The binder covers a patch of a BrnT family toxin from Acetobacteraceae where strands expose a tryptophan and a leucine, bordered by loops rich in aspartate and glutamate. It is a helical minibinder of 85 residues.

Target sequence: MQWVWSKKKDEINRQKHKGISLAIGAKVLENDPNALTEPDPHDDDDRWQTIGRLEGYYFVVHTDLEEMYDGTEQGRIISVRQATRAEIRRYEARFAT

Starting binder: SKEGYYILASARLYELTKLVLRVGALGNEKTADKYEKLKKDQKELFDLLKKNSPSMSEEEMKELAEATGSLIDEAFDILEEIASQ

A model of the two together, with the target as the first chain:
């Protein structure tokens, strides 16, 4: 999976979400094998929501998946924010016995 | 559990969506009808999982996870057909 994002939306995300860059989303998606991905519950867009961990911090990443004519898989990072306590609990509950 | 099946269905739906995109990118006239049906079926499962999962029973969620698995198998069959051409 190749992750892309716009520079303009990256600046918007940093302003809106405590300085968090969209590049953090790519790192989360590339480096957390335990990331929890599900359909985004907002509106009818075919978007995805991922709860993931990077360097001890938890993030929520919103993505679109995109078609490539050469068959390569490409995704677009739409936004990245800190995960809430409830989202962290949901992520970690999968590892409780 | 219902949450366990939801997580499984969601993971399978994510993989299915990537496979549907690959079928669309690599397909041709011989696979176009199968692709359109696969795409329609994926959209139906996506909408069910997104919109109806709160009201589903555990058994219904298990069936949804099984349905996403079956569509993954169909997607691979189409990709194998494409590769054989």
């Amino acid at each position: 999976m190749q992750w892309v994002w716009s520079k303009k939306k990256d600046e918007i995300n940093r302003q809106k979400h405590k300085g968090i860059s969209l590049a953090i989303g790519a790192k989360v998606l590339e480096n957390d094998p335990n990331a929890l991905t599900e359909p985004d519950p907002h509106d009818d867009d075919d978007r995805w929501q991922t709860i993931g961990r990077l360097e001890g911090y938890y993030f929520v990443v919103h993505t679109d998946l995109e078609e490539m004519y050469d068959g390569t898989e490409q995704g677009r990072i739409i936004s990245v924010r800190q995960a809430t306590r409830a989202e962290i609990r949901r992520y970690e509950a999968r590892f409780a016995t | 559990s219902k949450e366990g099946y939801y997580i499984l269905a969601s993971a399978r739906l994510y993989e299915l969506t990537k496979l549907v995109l690959r079928v669309g990118a690599l397909g041709n006239e011989k696979t176009a009808d199968k692709y359109e049906k696969l795409k329609k079926d994926q959209k139906e499962l996506f909408d069910l999982l997104k919109k109806n999962s709160p009201s589903m029973s555990e058994e219904e969620m298990k069936e949804l996870a099984e349905a996403t698995g079956s569509l993954i198998d169909e997607a691979f069959d189409i990709l194998e057909e494409i590769a054989s051409q």

Every effect described here comes from comparing predicted interfaces, so structures and outcomes alike are computed rather than measured.

At the start, the binder's first helix runs across target Glu38, Trp48 and Leu65, while its second meets the target loop from Pro39 to Asp46. Each variant is made from, and compared with, the best design so far, called the incumbent. Mutations are kept only when a variant replaces it. Residues belong to the binder unless marked as the target's.

What does Y14V+L21G do to the first helix? Tyr14 rests on target Thr37, Trp48 and Leu65, and Leu21 on target Leu65, Glu66 and Glu67. The variant is expected to be a much weaker binder. It has no reliable predicted placement, so its contacts are unknown. Both mutations remove bulk, which probably leaves the hydrophobic patch poorly covered.

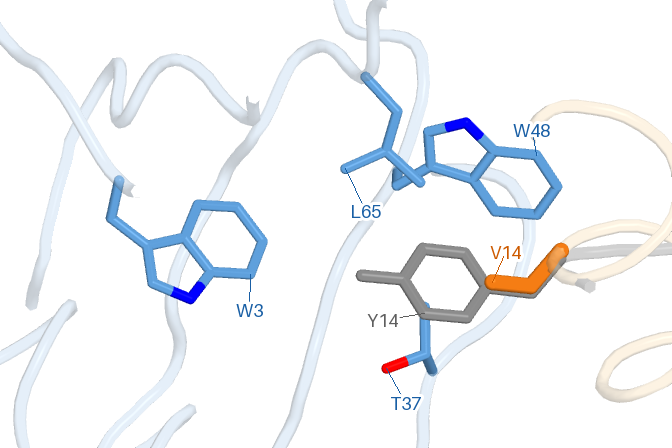
Y14V beside target Thr37, Trp48 and Leu65, with the old side chain gray, the new one orange and target residues blue. Only one of the repeated predictions is pictured each time, with dashes for its possible hydrogen bonds; the discussion ignores those that don't recur across predictions.

How does S10Y+F46A+K51N fare? Ser10 sits against target Glu38. In the second helix, Phe46 lies on target Pro39, Asp46 and Trp48, while Lys51 has no lasting partner. A much weaker binder is expected, and its position on the target is uncertain. Tyrosine may crowd a tight spot, and alanine may leave a hollow where the ring was.

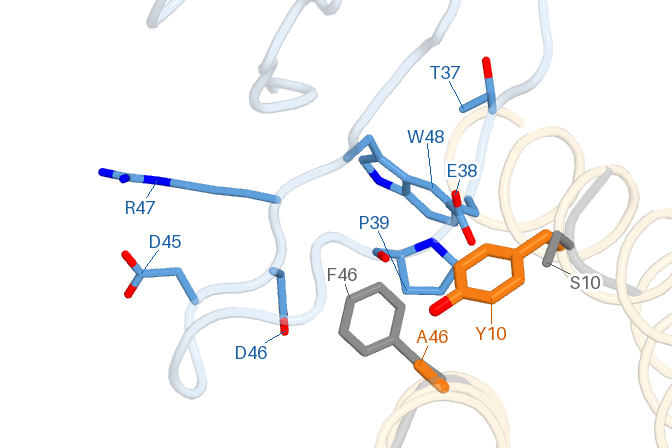
S10Y and F46A, overlaid on the incumbent's pose, near target Glu38, Pro39 and Trp48.

What about S10Y+Y14I+T17L, along one face of the first helix? Ser10 touches target Glu38, while Tyr14 and Thr17 share target Trp48 and Leu65. This too is expected to be a far weaker binder, with no dependable pose. Isoleucine and leucine are hydrophobic, but shape probably matters as well, and the bulky Tyr10 is again a suspect.

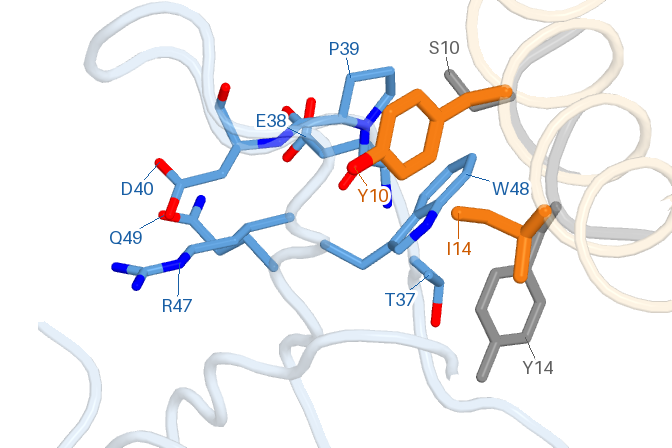
S10Y and Y14I, overlaid on the incumbent's pose, with target Thr37, Glu38 and Trp48.

What follows from L13N+A25I? In the first helix, Leu13 leans on target Trp48, and Ala25 grazes the target loop from Glu67 to Gly71. The expectation is a much weaker binder. No clear complex emerges. Asparagine is plausibly too polar for the tryptophan surface, and branched isoleucine may lack room beside the loop.

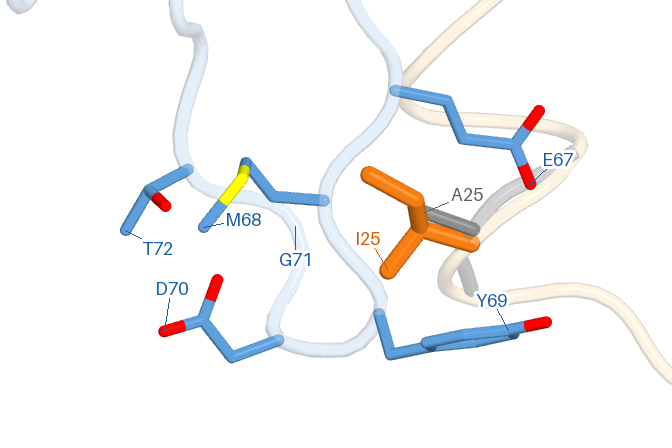
A25I, overlaid on the incumbent's pose, beside target Glu67, Met68, Tyr69 and Gly71.

Where does A11S+Y14F lead? Ala11 only brushes target Thr37, whereas Tyr14 covers target Thr37, Trp48 and Leu65. The variant is expected to bind about as strongly as the incumbent, which stays. Ser11 remains a marginal contact, and Phe14 keeps the tyrosine's partners and adds target Trp3, while Lys50 loses target Pro41. The ring at position 14 seems to matter more than its hydroxyl.

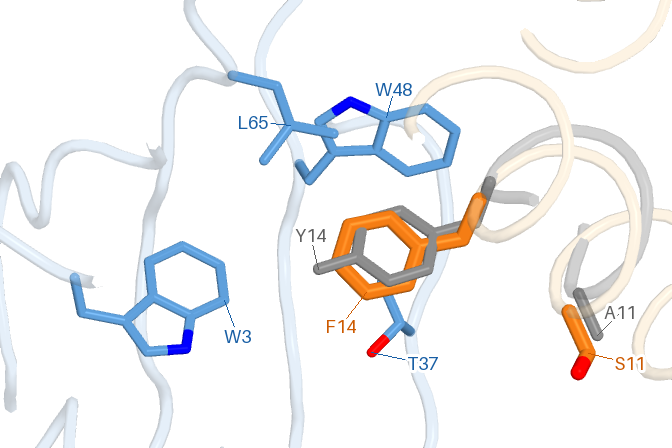
Y14F and A11S with target Trp3, Thr37, Trp48 and Leu65.

What happens when S10R+K18R puts two arginines into the first helix? Ser10 adjoins target Glu38, and Lys18 lies along target Met1 and Glu73. The result is expected to be a much weaker binder, and it cannot be placed with confidence. Although both arginines could meet glutamates, position 10 may be too cramped for a long side chain. This variant cannot separate the two mutations.

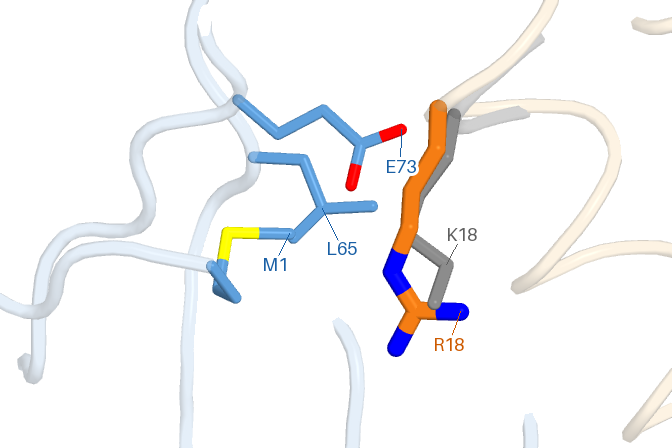
K18R, overlaid on the incumbent's pose, near target Met1, Leu65 and Glu73.

How does the design respond to Y6L+I7S+K43Q? Tyr6 hydrogen-bonds to target Glu38, Ile7 rests against target Leu36 and Arg94, and Lys43 forms a salt bridge with target Asp46. It is expected to become a far weaker binder. Leu6 and Ser7 hardly reach target Glu38 and Arg94, respectively, and Gln43 offers target Asp46 a hydrogen bond in place of the charge pair. Looser packing and lost charge attraction may both contribute.

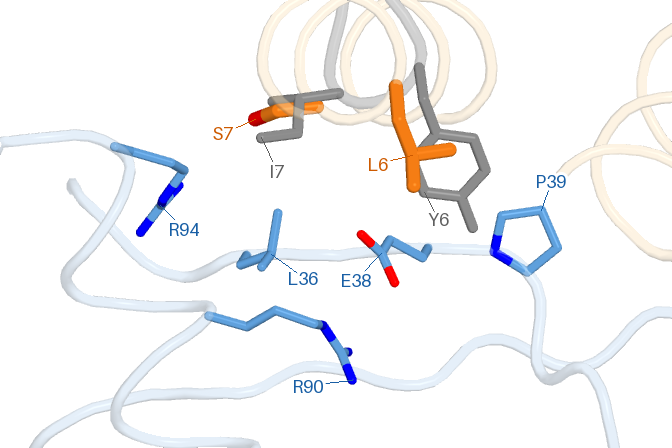
Y6L and I7S with target Leu36, Glu38 and Arg94.

What comes of I7M+L26F+K50V? Ile7 touches target Leu36 and Arg94, and Leu26 meets target Gly71. Lys50 lies over target Pro39 and Pro41 and hydrogen-bonds to the backbone of target Asp43 and Asp45. A much weaker binder is expected, without a trustworthy pose. Valine's side chain cannot make those hydrogen bonds, a plausible cost, though the other mutations may share the blame.

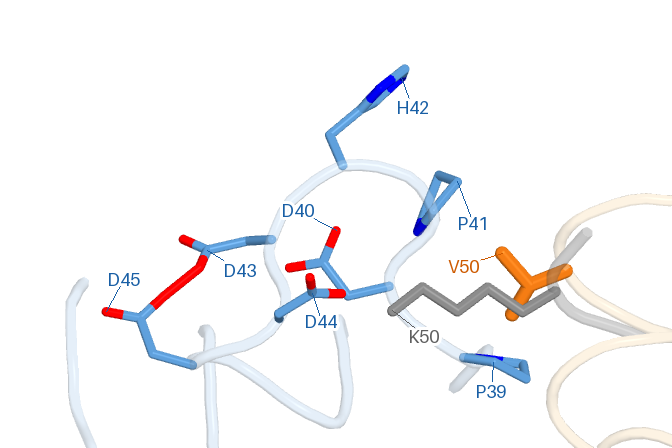
K50V beside the target loop from Pro39 to Asp45.

What is the effect of Y14L+L21H? Tyr14 and Leu21 together cover target Leu65, with Tyr14 also on target Thr37 and Trp48. This variant is expected to be a weaker binder. Leu14 retains target Thr37 and Trp48 but loses target Leu65, while His21 touches target Leu65 and Glu67. Elsewhere, Leu26 leaves target Gly71 and Lys50 gains target Asp40. Leucine probably spans the patch less well than a ring.

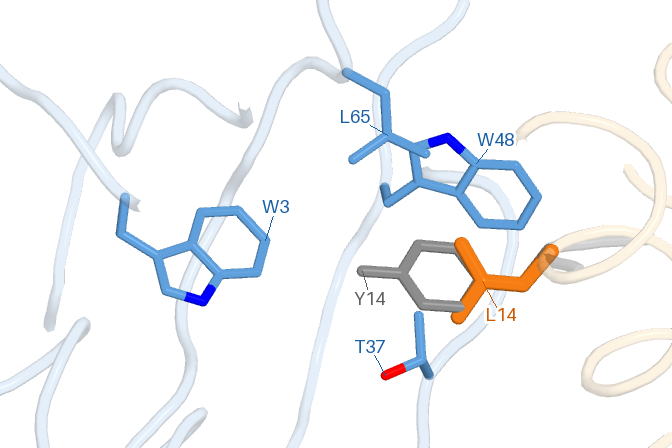
Y14L with target Thr37, Trp48 and Leu65.

What does Q42R+K51Y change? Neither Gln42 nor Lys51, both in the second helix, holds a steady contact with the target. The variant is expected to be a stronger binder and becomes the incumbent, carrying both mutations forward. Arg42 forms a salt bridge with target Asp46, while Tyr51 merely skims target Asp44. Lys50 gains a hydrogen bond to the backbone of target Asp40, and Leu26 loses target Gly71. The new charge pair at this acidic loop is the likeliest explanation.

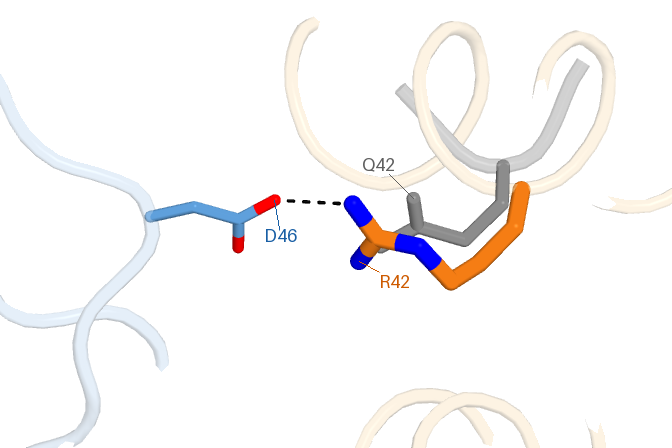
Q42R and target Asp46.

How does T17S+A25G, which trims two side chains, compare? In the incumbent, Thr17 contacts target Trp48 and Leu65, and Ala25 sits on target Gly71. A stronger binder is expected, so both mutations are kept. Ser17 touches the same partners only lightly, Gly25 grazes target Met68 through Gly71, and Leu26 regains target Gly71. Smaller residues may let the helix settle more comfortably, but the contacts do not clearly explain the gain.

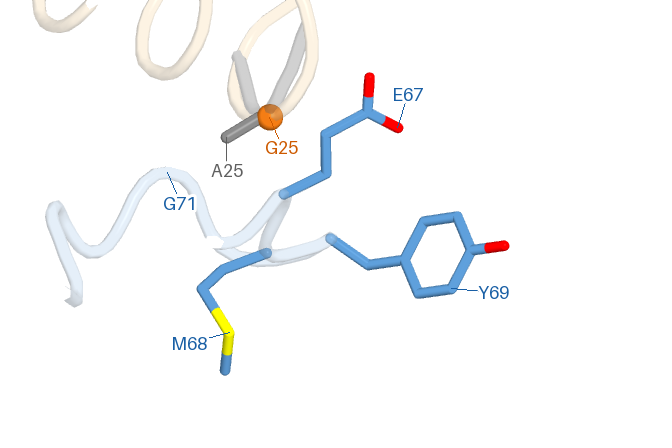
A25G beside target Glu67, Met68, Tyr69 and Gly71.

What about L13M+K18R+G69Q? Leu13 lies on target Trp48 and Lys18 on target Met1, while Gly69, in the third helix, has no stable target contact. The combination is expected to be a stronger binder, and all three mutations enter the incumbent. Met13 stays on target Trp48. Arg18 reaches target Met1 and Leu65 and forms a salt bridge with target Glu73, as Arg22 loses its own. The Gly25 backbone gains a hydrogen bond to target Glu67, and Tyr35 loses one. Arginine's reach may help, and its acceptance here points to S10R as the earlier problem.

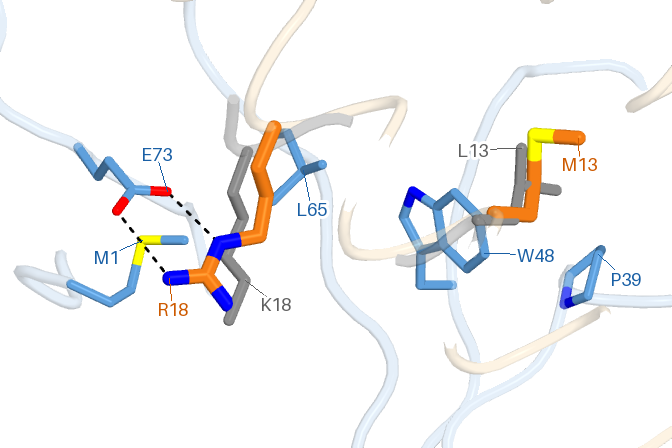
K18R and L13M with target Met1, Trp48, Leu65 and Glu73.

How does Y6K+I7V+F46Y turn out? Tyr6 hydrogen-bonds to target Glu38, Ile7 touches target Arg94, and Phe46 covers target Pro39, Asp46 and Trp48. Here the expectation is a weaker binder. Val7 still packs, and Tyr46 adds a hydrogen bond to the backbone of target Arg47. However, Lys6 lies near target Arg90, Glu3 comes close to target Glu38, and Gly25 loses its hydrogen bond. Repulsion between like charges probably outweighs any gain.

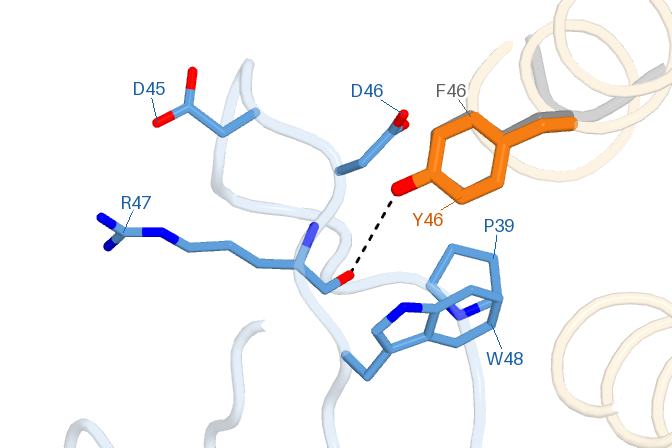
F46Y with target Pro39, Asp46, Arg47 and Trp48.

What happens with Y6D+M13D+G24H? Tyr6 engages target Glu38, Met13 rests on target Trp48, and Gly24 just reaches target Glu67. The variant is expected to be a far weaker binder, and its placement is unresolved. Aspartates would put negative charge beside a glutamate and against a hydrophobic ring, both probably unfavorable.

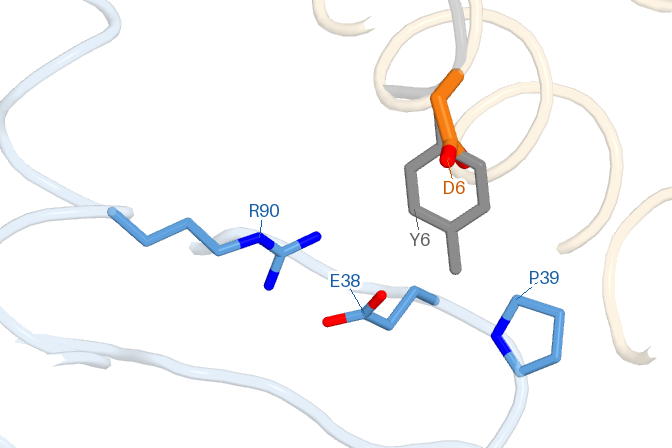
Y6D, overlaid on the incumbent's pose, near target Glu38, Pro39 and Arg90.

What do the aromatic rings of M13W+L49F bring? Met13 contacts target Trp48, and Leu49, in the second helix, contacts target Pro39. They are expected to make a much weaker binder. With no reliable pose the cause is uncertain, but either ring may overfill the space where the two helices meet the target.

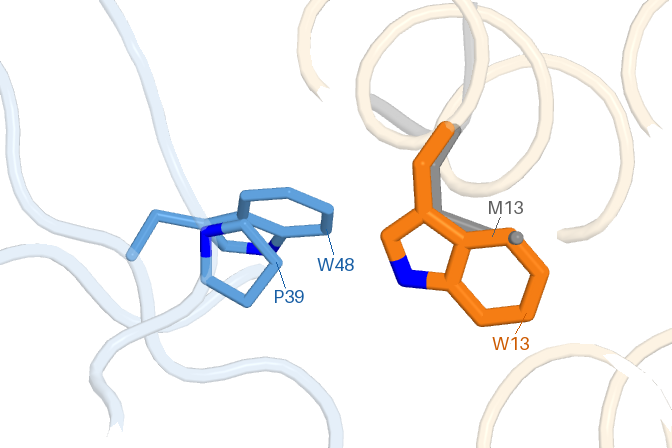
M13W with target Pro39 and Trp48.

How does S10N+Y14F perform? Ser10 lies against target Glu38, and Tyr14 against target Thr37, Trp48 and Leu65. A weaker binder is expected. Both new residues keep those partners, but Tyr6 no longer packs against target Glu38 and Gly25 loses its hydrogen bond, although Lys43 gains a salt bridge with target Asp46. Since Y14F is tolerated alongside A11S in the starting design, the larger residue at position 10 is the likelier cause.

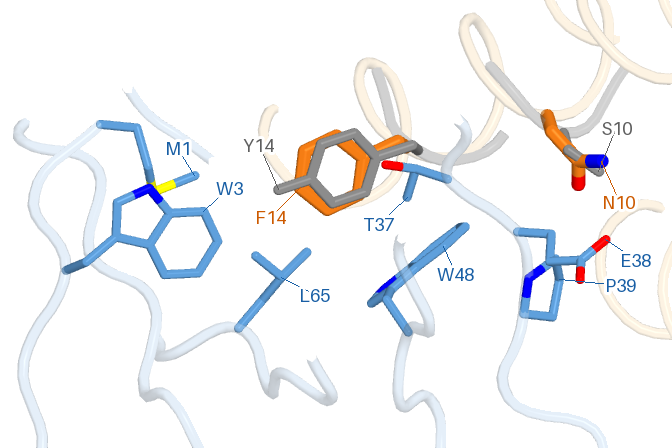
Y14F and S10N with target Thr37, Glu38, Trp48 and Leu65.

What does E3N+Y6I do at the start of the first helix? Glu3 forms a salt bridge with target Arg90, and Tyr6 both packs against and hydrogen-bonds to target Glu38. Binding is expected to be about as strong as before, and the incumbent stays. Asn3 hydrogen-bonds to target Arg90, while Ile6 makes only glancing contact. Lys43 pairs with target Asp46 and Lys50 gains target Pro41, which may offset the losses.

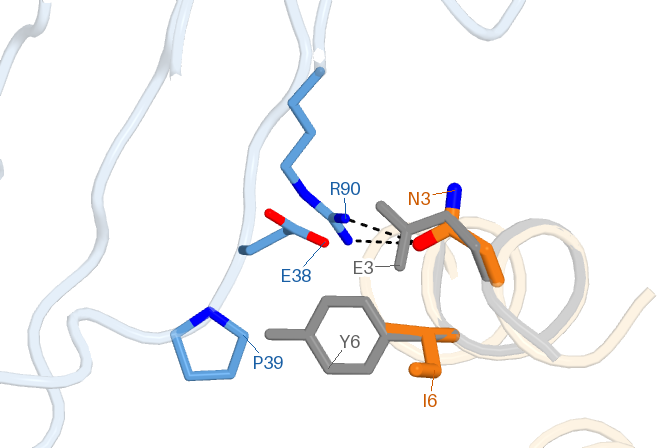
Y6I and E3N with target Glu38, Pro39 and Arg90.

Where does Y14L+G24Y leave the design? Tyr14 spans target Thr37, Trp48 and Leu65, and Gly24 brushes target Glu67. It is expected to be a much weaker binder. Tyr24 lies against target Glu67 and Tyr69, but Leu14 and Arg18 both lack contact with target Leu65, and Gly25 loses its hydrogen bond. Leucine again seems too small for position 14, and Tyr24 may disturb the fit at the loop.

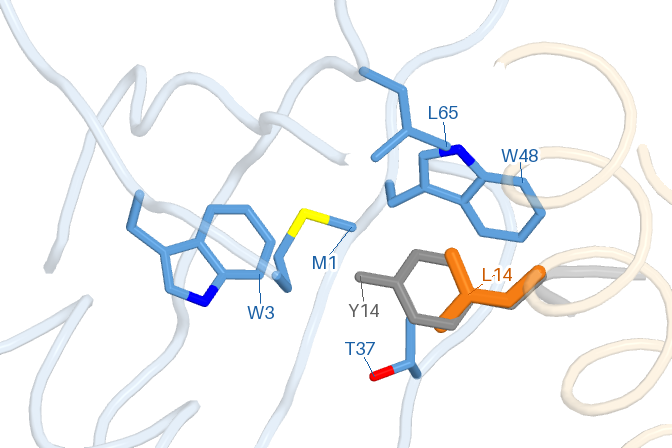
Y14L among target Met1, Trp3, Thr37, Trp48 and Leu65.

What results from A11S+L49M? Ala11 scarcely meets target Thr37, and Leu49 rests on target Pro39. A far weaker binder is expected. Ser11 and Met49 keep the same contacts, though Lys50 slips off target Pro39. The earlier tolerance of A11S casts suspicion on L49M, but so small a shift does not explain the size of the drop.

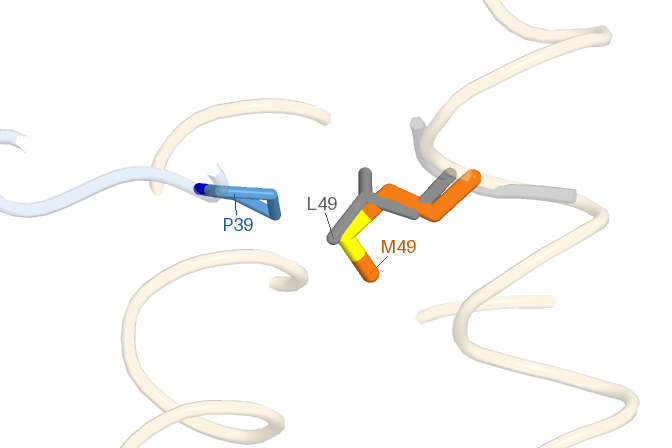
L49M beside target Pro39.

The best design overall carries L13M+T17S+K18R+A25G+Q42R+K51Y+G69Q. It is expected to be a much stronger binder than the starting design, and its interface is predicted with confidence.

Final binder: SKEGYYILASARMYELSRLVLRVGGLGNEKTADKYEKLKKDRKELFDLLKYNSPSMSEEEMKELAEATQSLIDEAFDILEEIASQ

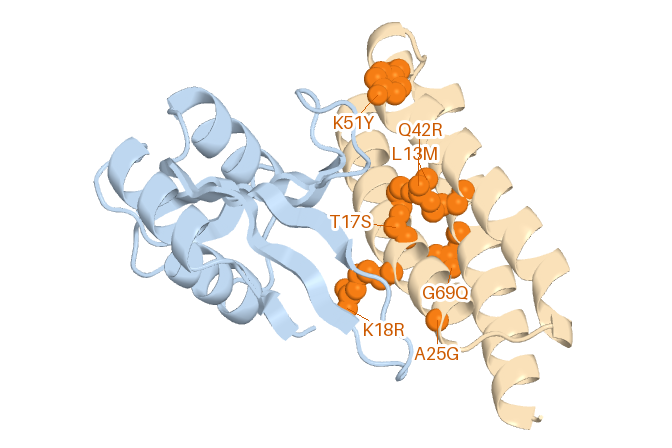
The whole final complex, with the target pale blue, the binder pale orange and side chains that differ from the start as orange spheres.

The predictions favor a closely fitted hydrophobic center over target Pro39, Trp48 and Leu65: an aromatic ring at binder position 14, methionine or leucine at 13, and Leu21, Phe46 and Leu49 around them. At the acidic rim they favor long, positive side chains, with Arg18 facing target Glu73, Arg42 facing target Asp46, and Lys50 bonding to the target's loop backbone. Small residues suit positions 10, 17 and 25, whereas Glu3 and Tyr6 appear replaceable by some uncharged residues.

Because mutations come in groups, these preferences for single positions are inferences. Within that limit, the predictions argue against enlarging Ser10, removing the ring at 14 or 46, placing a charge at 6, putting a polar or very bulky residue at 13, and disturbing Leu49 or Lys50.